Scientist: The target is ribonuclease VapC, from a candidate bacterial phylum, and the binder is a 71-residue minibinder. Here are both sequences.
Target: MTRVVVDASVAVKWFVPEELSPEARMFLAAEYELLAPDLLWAELGNALWKKHRRRELDPRTARRLLRDFSRIRIEYHASERWTETALDLAIRHGVTVYDGLYLALATGSGCRLVTADRRLHEACRKGPLRHLVDWVREIP
Starting binder: RRSRRSSIELLKRDIPEYERMKEELEKLRDAADDDDDDDEAERIEKQIKVAEFARSLIVELLEEREREERQ

Computed backbone of the complex, before any changes:
């Protein structure tokens, strides 16, 4: 079992056909144990809402996608537990507190964050967090 | 166990729901085509593709859960 933290950029790609969706779906394989802060729920909801606003997703499908997302096995961690560490990471590395929650969970769980968010990956690529964050396509 | 069986049954239920949603969207796309509203038809086509892609995920999840139940 390989433990990985996933964020909304990866989770959206499981349901919506986008660039890197096949790569994102590889993390649904039985060899992976998925972790996330419970913030992931709100972020997924917001991502689906944005697609609906762009008229790429009808409301009925959006509601069902969110419901079926609950069928994916993810070990959720209370965001409140990680917020102080997330704030420290945000201050130290110039990322958002929201990014910091995923990074804090990855650090505290001894595993890496897999992301399809170019902004987050670029923010971490050239600094001390570079070994904590993997681009979704770069996993073997 | 009850929760494992419940998950499989919910996945099985959802597959035809995605198919029905796709069929409803196809009717709306055909109506937009009949009205020569190419932009609306294209937007609905994207929505159809999402429903199809989501259905494929639910099928994959169901197959995995059925494999797990068989050991």
């Amino acid at each position: 079992m390989t433990r990985v933290v996933v964020d909304a950029s990866v989770a959206v790609k499981w349901f919506v056909p986008e660039e890197l969706s096949p790569e994102a779906r590889m993390f649904l394989a039985a060899e992976y144990e998925l972790l996330a802060p419970d913030l992931l729920w709100a972020e997924l909801g917001n991502a689906l809402w944005k697609k609906h606003r762009r008229r790429e997703l009808d409301p009925r499908t959006a509601r069902r996608l969110l419901r079926d997302f609950s069928r994916i096995r993810i070990e959720y961690h209370a965001s409140e537990r990680w917020t102080e560490t997330a704030l420290d990471l945000a201050i130290r590395h110039g990322v958002t507190v929201y990014d910091g929650l995923y990074l804090a969970l990855a650090t505290g769980s001894g595993c890496r964050l897999v992301t399809a968010d170019r902004r987050l990956h670029e923010a971490c690529r050239k600094g001390p967090l570079r070994h904590l964050v993997d681009w979704v396509r770069e996993i073997p | 166990r009850r929760s494992r069986r419940s998950s499989i049954e919910l996945l099985k239920r959802d597959i035809p729901e995605y198919e029905r949603m796709k069929e409803e969207l196809e009717k709306l796309r055909d109506a937009a085509d009949d009205d020569d509203d190419d932009d609306e038809a294209e937007r609905i086509e994207k929505q159809i593709k999402v429903a199809e892609f989501a259905r494929s995920l639910i099928v994959e999840l169901l197959e995995e859960r059925e494999r797990e139940e068989r050991q």
Where does the binder sit?

Colleague: On a target surface crowded with arginines: Arg25, Arg55, Arg60, Arg64, Arg67, Arg71 and Arg73. Among them lie a greasy patch around Trp14, Phe15, Val16 and Pro17, and two acids, Asp58 and Asp68. The binder lays two helices across it. Helix 1 mostly meets the arginines through acids such as Asp14, Glu17 and Glu24. Helix 2 puts Phe53 and Leu57 on the greasy patch, with Gln47 near the target's Glu56 to Asp58 loop. No one has made or tested any of these binders; the structures and the binding effects are all computed.

Scientist: Start with I58R, in helix 2. Keep or toss, binding-wise?

Colleague: Toss; binding is predicted to worsen by a large margin, so the starting design stays the reference. Ile58 packs on the target's Asp68. With arginine there, the model no longer settles on a reliable placement, so new contacts can't be read. A likely reason is that a long, charged side chain replaces a compact greasy one, with the target's own arginines nearby.

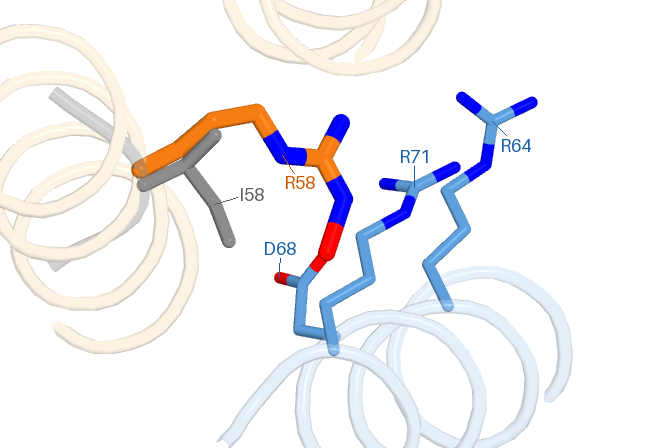
Close-up of I58R with the target's Arg64, Asp68 and Arg71; the old side chain is gray, the new one orange and the target's residues blue. In every panel, a dashed line is a polar contact in that particular model; the discussion ignores those that don't recur across predictions.

Scientist: Next, a triple mutant: E17R in helix 1, with F53M and R65E in helix 2. Does it confer improved recognition of the target?

Colleague: No, recognition is predicted to worsen greatly, and the reference stands. Glu17 has salt bridges with the target's Arg60 and Arg64; Arg17 instead faces Arg64 and Arg67 with like charge. Met53 keeps Phe15, Pro17 and Arg25 but loses Trp14, Val16 and Ser21. Glu65 gains a salt bridge with Arg73, where Arg65 had like charge. The charge reversal at 17 probably hurts, but the three edits came together, so the blame can't be divided.

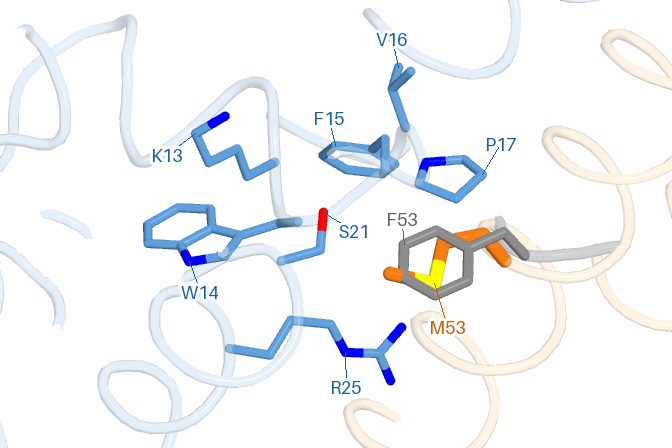
Close-up of F53M with the target's Lys13, Trp14, Phe15, Val16, Pro17, Ser21 and Arg25.

Scientist: True or false: with L10V, in helix 1, the binder no longer binds as well as the reference?

Colleague: False; it is predicted to bind about as well. The edit is not carried forward. Leu10 packs on the target's Arg71, and so does Val10. Both are greasy, and the slightly smaller side chain seems to be enough for this contact.

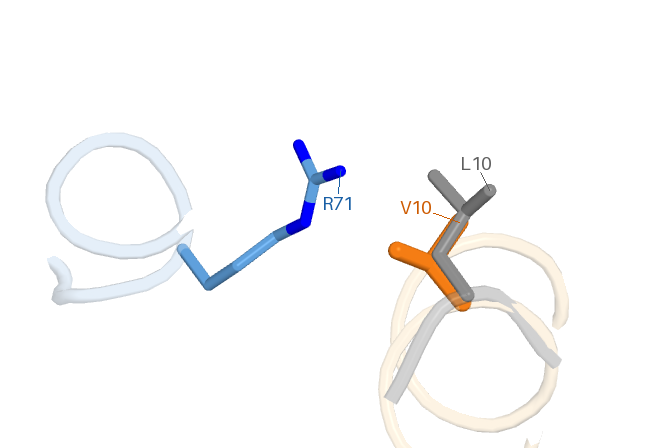
Close-up of L10V with the target's Arg71.

Scientist: Sort D14N, also in helix 1, into one of three bins: stronger binder, weaker binder, or no change.

Colleague: Weaker binder, by a wide predicted margin; the reference keeps Asp14. That aspartate has a salt bridge with the target's Arg64, although it also sits near Asp68, a like charge. Asn14 hydrogen-bonds to both residues and still packs on Asp68, but it has no charge to offer Arg64. Losing that charge among so many arginines is the likely cost. Glu17 also loses its salt bridge with Arg60.

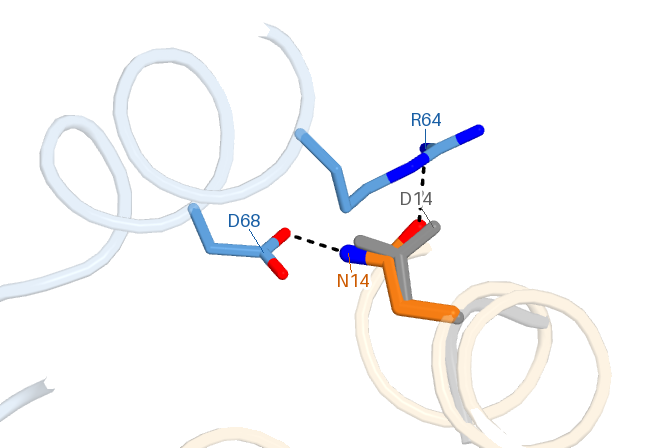
Close-up of D14N with the target's Arg64 and Asp68.

Scientist: Position 53 again, this time alone. Does the F53H mutant still hold onto the target as well as before?

Colleague: No, it is predicted to hold on less well, so Phe53 stays. His53 gains hydrogen bonds to the backbone of the target's Lys13 and Trp14, and to Arg25. It keeps Phe15, Val16, Pro17 and Arg25 but gives up its packing on Trp14 and Ser21. A smaller, more polar ring probably suits this greasy patch less, even with the extra hydrogen bonds.

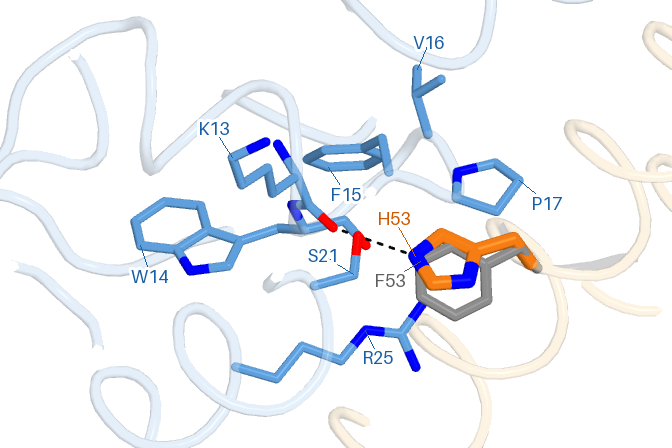
Close-up of F53H with the target's Lys13, Trp14, Phe15, Val16, Pro17, Ser21 and Arg25.

Scientist: What about L57I, one turn further along helix 2? Does that mutant lose or gain affinity relative to the reference?

Colleague: It loses affinity, according to the prediction, and is set aside. Leu57 packs on the target's Trp14, Phe15 and Arg25. Ile57 keeps Phe15 and Arg25 and picks up Leu28, but loses Trp14. The two side chains are equally greasy, so the difference in shape may be what matters. Nearby, Glu60 also loses its salt bridge with Arg25.

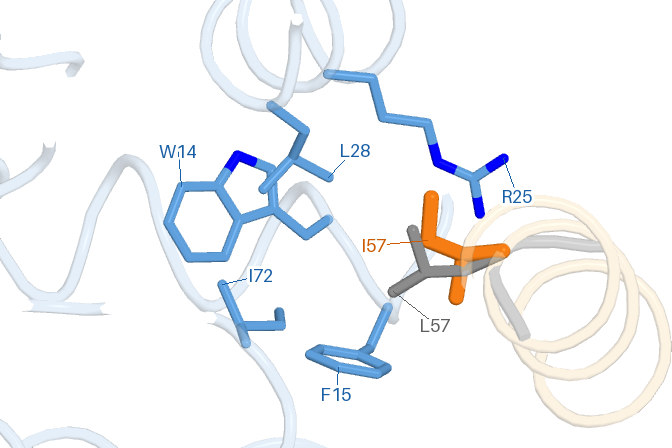
Close-up of L57I with the target's Trp14, Phe15, Arg25, Leu28 and Ile72.

Scientist: Now a charge reversal in helix 2, E40K. Keep or toss?

Colleague: Either; binding is predicted to be about unaffected, and the reference is unchanged. Glu40 has a salt bridge with the target's Arg55, while Lys40 makes no lasting contact. That salt bridge seems to contribute little, perhaps because the lysine can simply point away from the arginine.

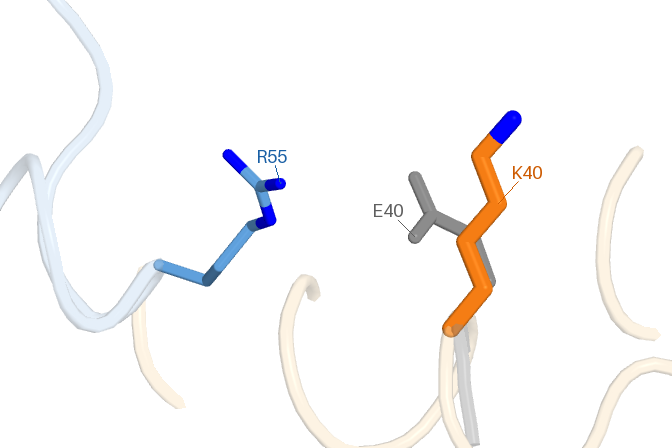
Close-up of E40K with the target's Arg55.

Scientist: Does Q47I, in the middle of helix 2, confer improved recognition of the target?

Colleague: No, recognition is predicted to worsen sharply, so Gln47 remains. Its side chain hydrogen-bonds to the backbone of the target's Arg55 and packs on Glu56, Leu57 and Asp58. The isoleucine mutant has no dependable modelled placement. Isoleucine can't replace that hydrogen bond, which is a plausible reason for the drop.

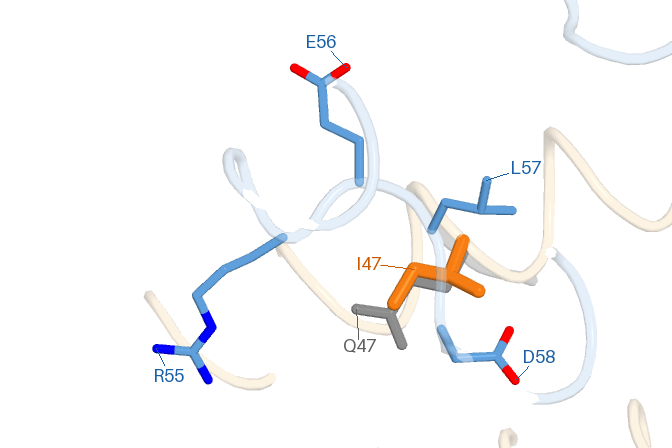
Close-up of Q47I, laid onto the reference's pose, with the target's Arg55, Glu56, Leu57 and Asp58.

Scientist: True or false: with Y18N, in helix 1, the binder no longer binds the target as well as the reference?

Colleague: False; it is predicted to bind better, and Y18N becomes part of the new reference. Tyr18 packs on the target's Arg64, Leu65 and Asp68 and hydrogen-bonds to Asp68. Asn18 keeps only the Arg64 packing and hydrogen-bonds to Arg67. Glu17 trades its Arg60 salt bridge for one with Arg67, and Gln47 now reaches the backbone of Glu56 and Asp58. Asparagine itself touches less, so its own contacts don't explain the gain; the added Gln47 hydrogen bonds may help.

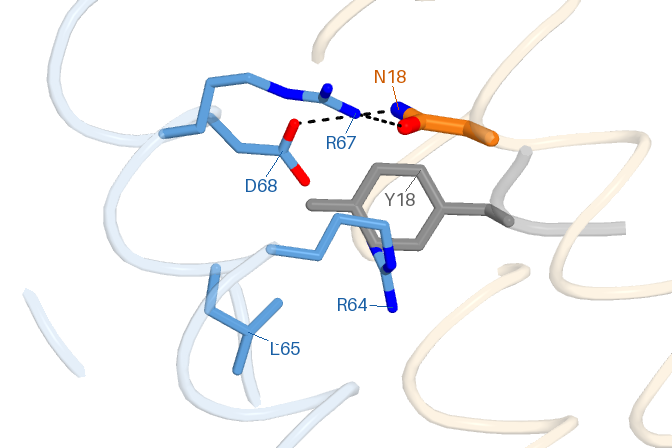
Close-up of Y18N with the target's Arg64, Leu65, Arg67 and Asp68.

Scientist: On that new reference, sort F53W: stronger binder, weaker binder, or no change?

Colleague: No change to speak of in the prediction, so the reference keeps Phe53. Trp53 loses the packing on the target's Trp14 but gains Pro22, plus side-chain hydrogen bonds to the backbone of Lys13 and Trp14. Like phenylalanine, it is a large aromatic, which probably explains why the patch accepts it.

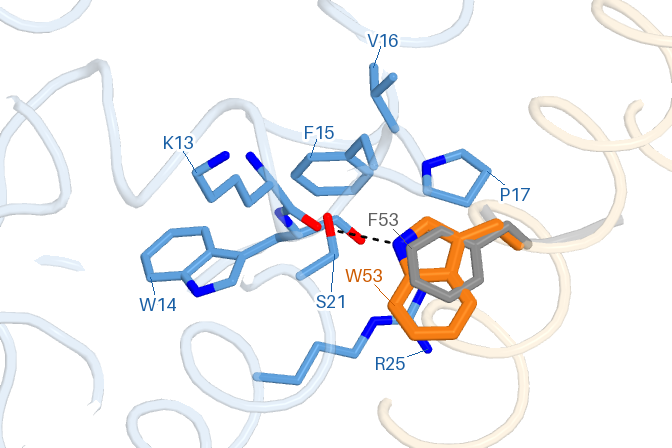
Close-up of F53W with the target's Lys13, Trp14, Phe15, Val16, Pro17, Ser21 and Arg25.

Scientist: Here F53W returns with two companions, R4L in helix 1 and R43Y in helix 2. Does this mutant still hold onto the target as well as before?

Colleague: Yes, and even better by prediction; all three edits enter the reference. Trp53 makes the same contacts as when tried alone. Position 4 lies at the edge, with only a marginal touch on the target's Arg73 before and after. Arg43 has a salt bridge with Asp58; Tyr43 instead packs on Arg55, Leu57 and Asp58 and hydrogen-bonds to the backbone of Asp58. F53W alone was neutral, so the gain probably needs one or both of the others. Tyr43's broad aromatic contact is the likelier source, though nothing isolates it.

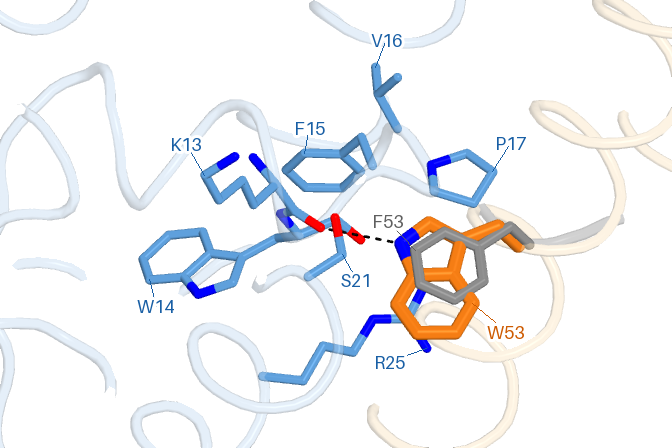
Close-up of F53W with the target's Lys13, Trp14, Phe15, Val16, Pro17, Ser21 and Arg25.

Scientist: Then L11K and D14E in helix 1, with K49E in helix 2. Does this mutant lose or gain affinity?

Colleague: It loses affinity, and the predicted loss is large, so none of the three is kept. Leu11 packs on the target's Arg71; Lys11 finds no stable partner. Glu14 has salt bridges with Arg64 and Arg71, where Asp14 had only the one with Arg71. Position 49 scarcely meets Pro17 either way. The longer acid looks good on contacts, so the lysine, a positive charge placed near an arginine, is a reasonable suspect, but it wasn't tried alone.

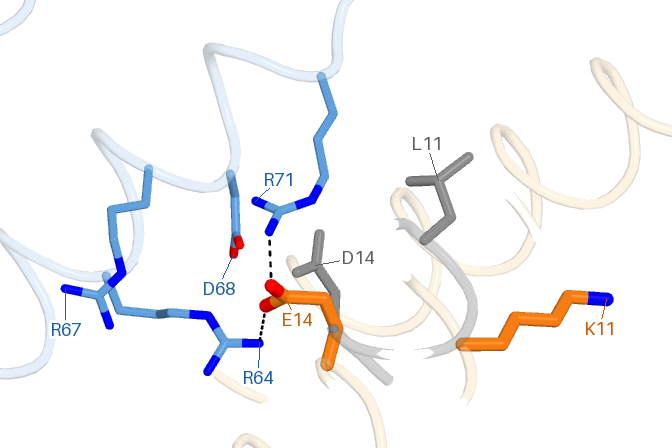
Close-up of D14E and L11K with the target's Arg64, Arg67, Asp68 and Arg71.

Scientist: N18Y brings the tyrosine back, alongside Q47I and V50T. Keep or toss?

Colleague: Either; predicted binding is about unaffected, and the reference stays. Tyr18 packs on the target's Arg64 and Asp68 again. Ile47 loses the backbone hydrogen bonds to Glu56 and Asp58 but packs on Leu57, Asp58 and Thr61. Thr50 drops Leu57, Thr61 and Leu65, keeps Pro17 and gains Val16. Gains and losses may offset each other. Q47I did great harm in the starting design, so its effect appears to depend on its surroundings.

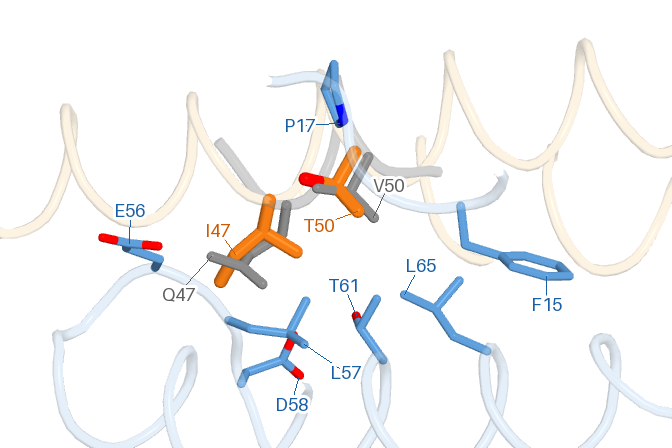
Close-up of V50T and Q47I with the target's Phe15, Pro17, Glu56, Leu57, Asp58, Thr61 and Leu65.

Scientist: Does the mutant with N18Y, V50T and S56D confer improved recognition of the target?

Colleague: No; recognition is predicted to be about the same, and nothing is carried forward. Tyr18 regains Arg64 and Asp68 on the target, while Thr50 keeps only Pro17. Ser56 hydrogen-bonds to Arg25, but Asp56 hardly reaches it. An acid facing an arginine sounds favorable, yet no salt bridge forms in the model. Tyr18's added contacts may make up for the losses.

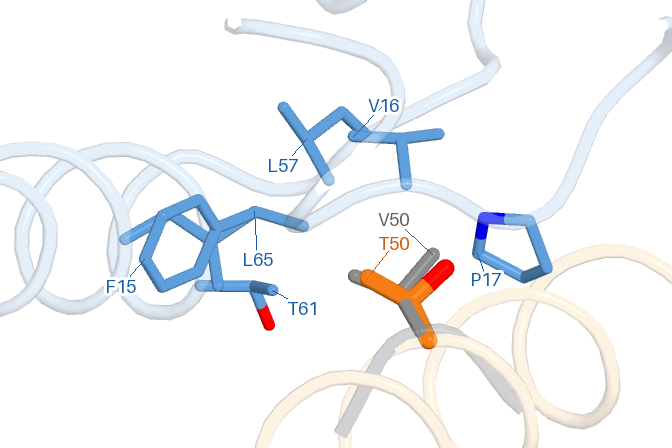
Close-up of V50T with the target's Phe15, Val16, Pro17, Leu57, Thr61 and Leu65.

Scientist: N18Y and Q47I again, now with Y43R. True or false: the binder no longer binds as well as the reference?

Colleague: True, it is predicted to bind far less well, and the reference holds. The reference's Tyr43 packs on the target's Arg55, Leu57 and Asp58, and Gln47 hydrogen-bonds nearby. The mutant has no trustworthy placement, so its contacts can't be compared. N18Y and Q47I were tolerated together when Tyr43 was present, alongside V50T. Losing the aromatic at 43 is therefore a likely contributor, but not a proven one.

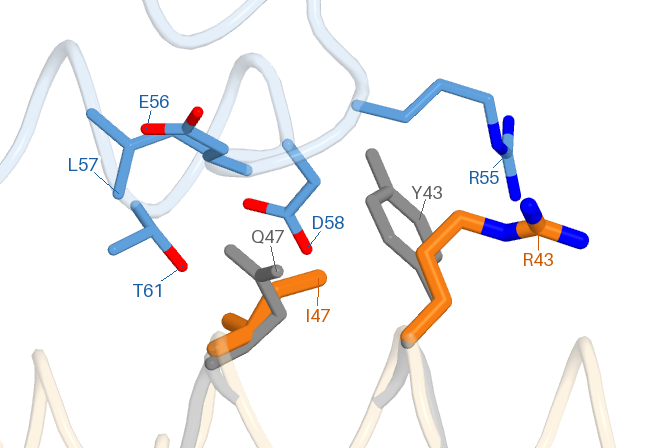
Close-up of Y43R and Q47I, laid onto the reference's pose, with the target's Arg55, Glu56, Leu57, Asp58 and Thr61.

Scientist: Sort the helix 2 mutant Q47M, L61D and E68R: stronger binder, weaker binder, or no change?

Colleague: Weaker binder, by a large predicted margin; all three edits are dropped. In the reference, Gln47 hydrogen-bonds to the backbone of the target's Glu56 and Asp58, Leu61 packs on Arg71 and Ile72, and Glu68 has a salt bridge with Arg73. The mutant's placement is too uncertain to read. E68R sets positive against positive, a probable penalty, but the edits can't be separated.

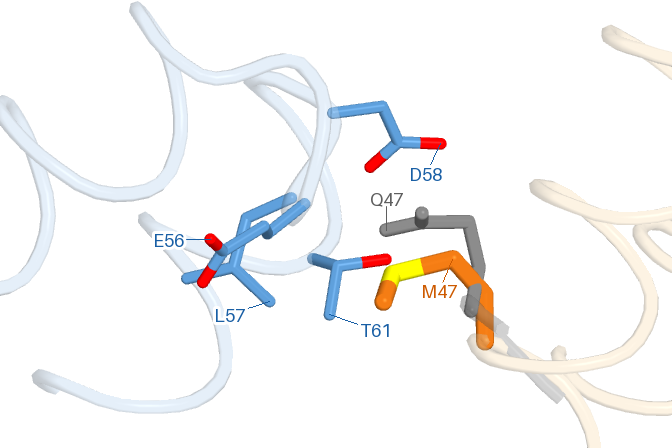
Close-up of Q47M, laid onto the reference's pose, with the target's Glu56, Leu57, Asp58 and Thr61.

Scientist: Which design stands as the overall best, then?

Colleague: The one carrying Y18N, R4L, R43Y and F53W, predicted to bind better than the starting design.
Final binder: RRSLRSSIELLKRDIPENERMKEELEKLRDAADDDDDDDEAEYIEKQIKVAEWARSLIVELLEEREREERQ

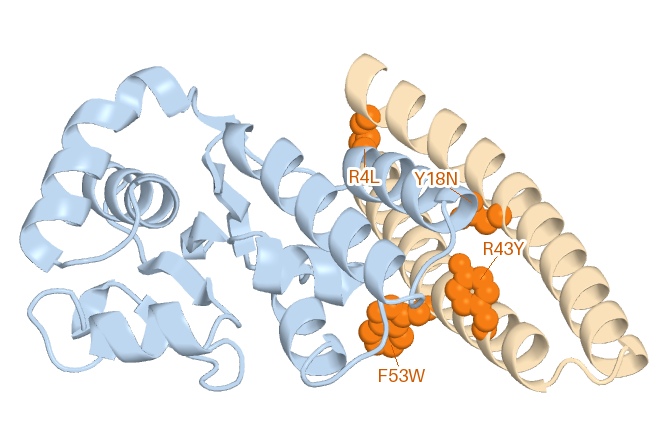
The whole final complex, target pale blue and binder pale orange, with the side chains that differ from the start as orange spheres.

Scientist: What does this target want from a binder?

Colleague: The predictions favor acids facing the arginines, above all at 14, where merely removing the charge is costly. Glu17 and Glu68 fit the same pattern, though their reversals were tried only in company. Not every salt bridge counts: Glu40 looks dispensable.

On the greasy patch, they favor a large aromatic at 53, phenylalanine or tryptophan, over histidine, and leucine over isoleucine at 57. Position 58 should stay greasy rather than become arginine. Position 10 accepts leucine or valine.

Beside the Glu56 to Asp58 loop, tyrosine at 43 looks promising, and glutamine at 47 is the safer choice, since isoleucine was tolerated only in one combination. Asparagine at 18 helped in the starting design, yet tyrosine came back in two combinations without a clear loss, so that preference is weaker.

What to avoid is new positive charge close to the target's arginines, and giving up greasy contacts for a few extra hydrogen bonds.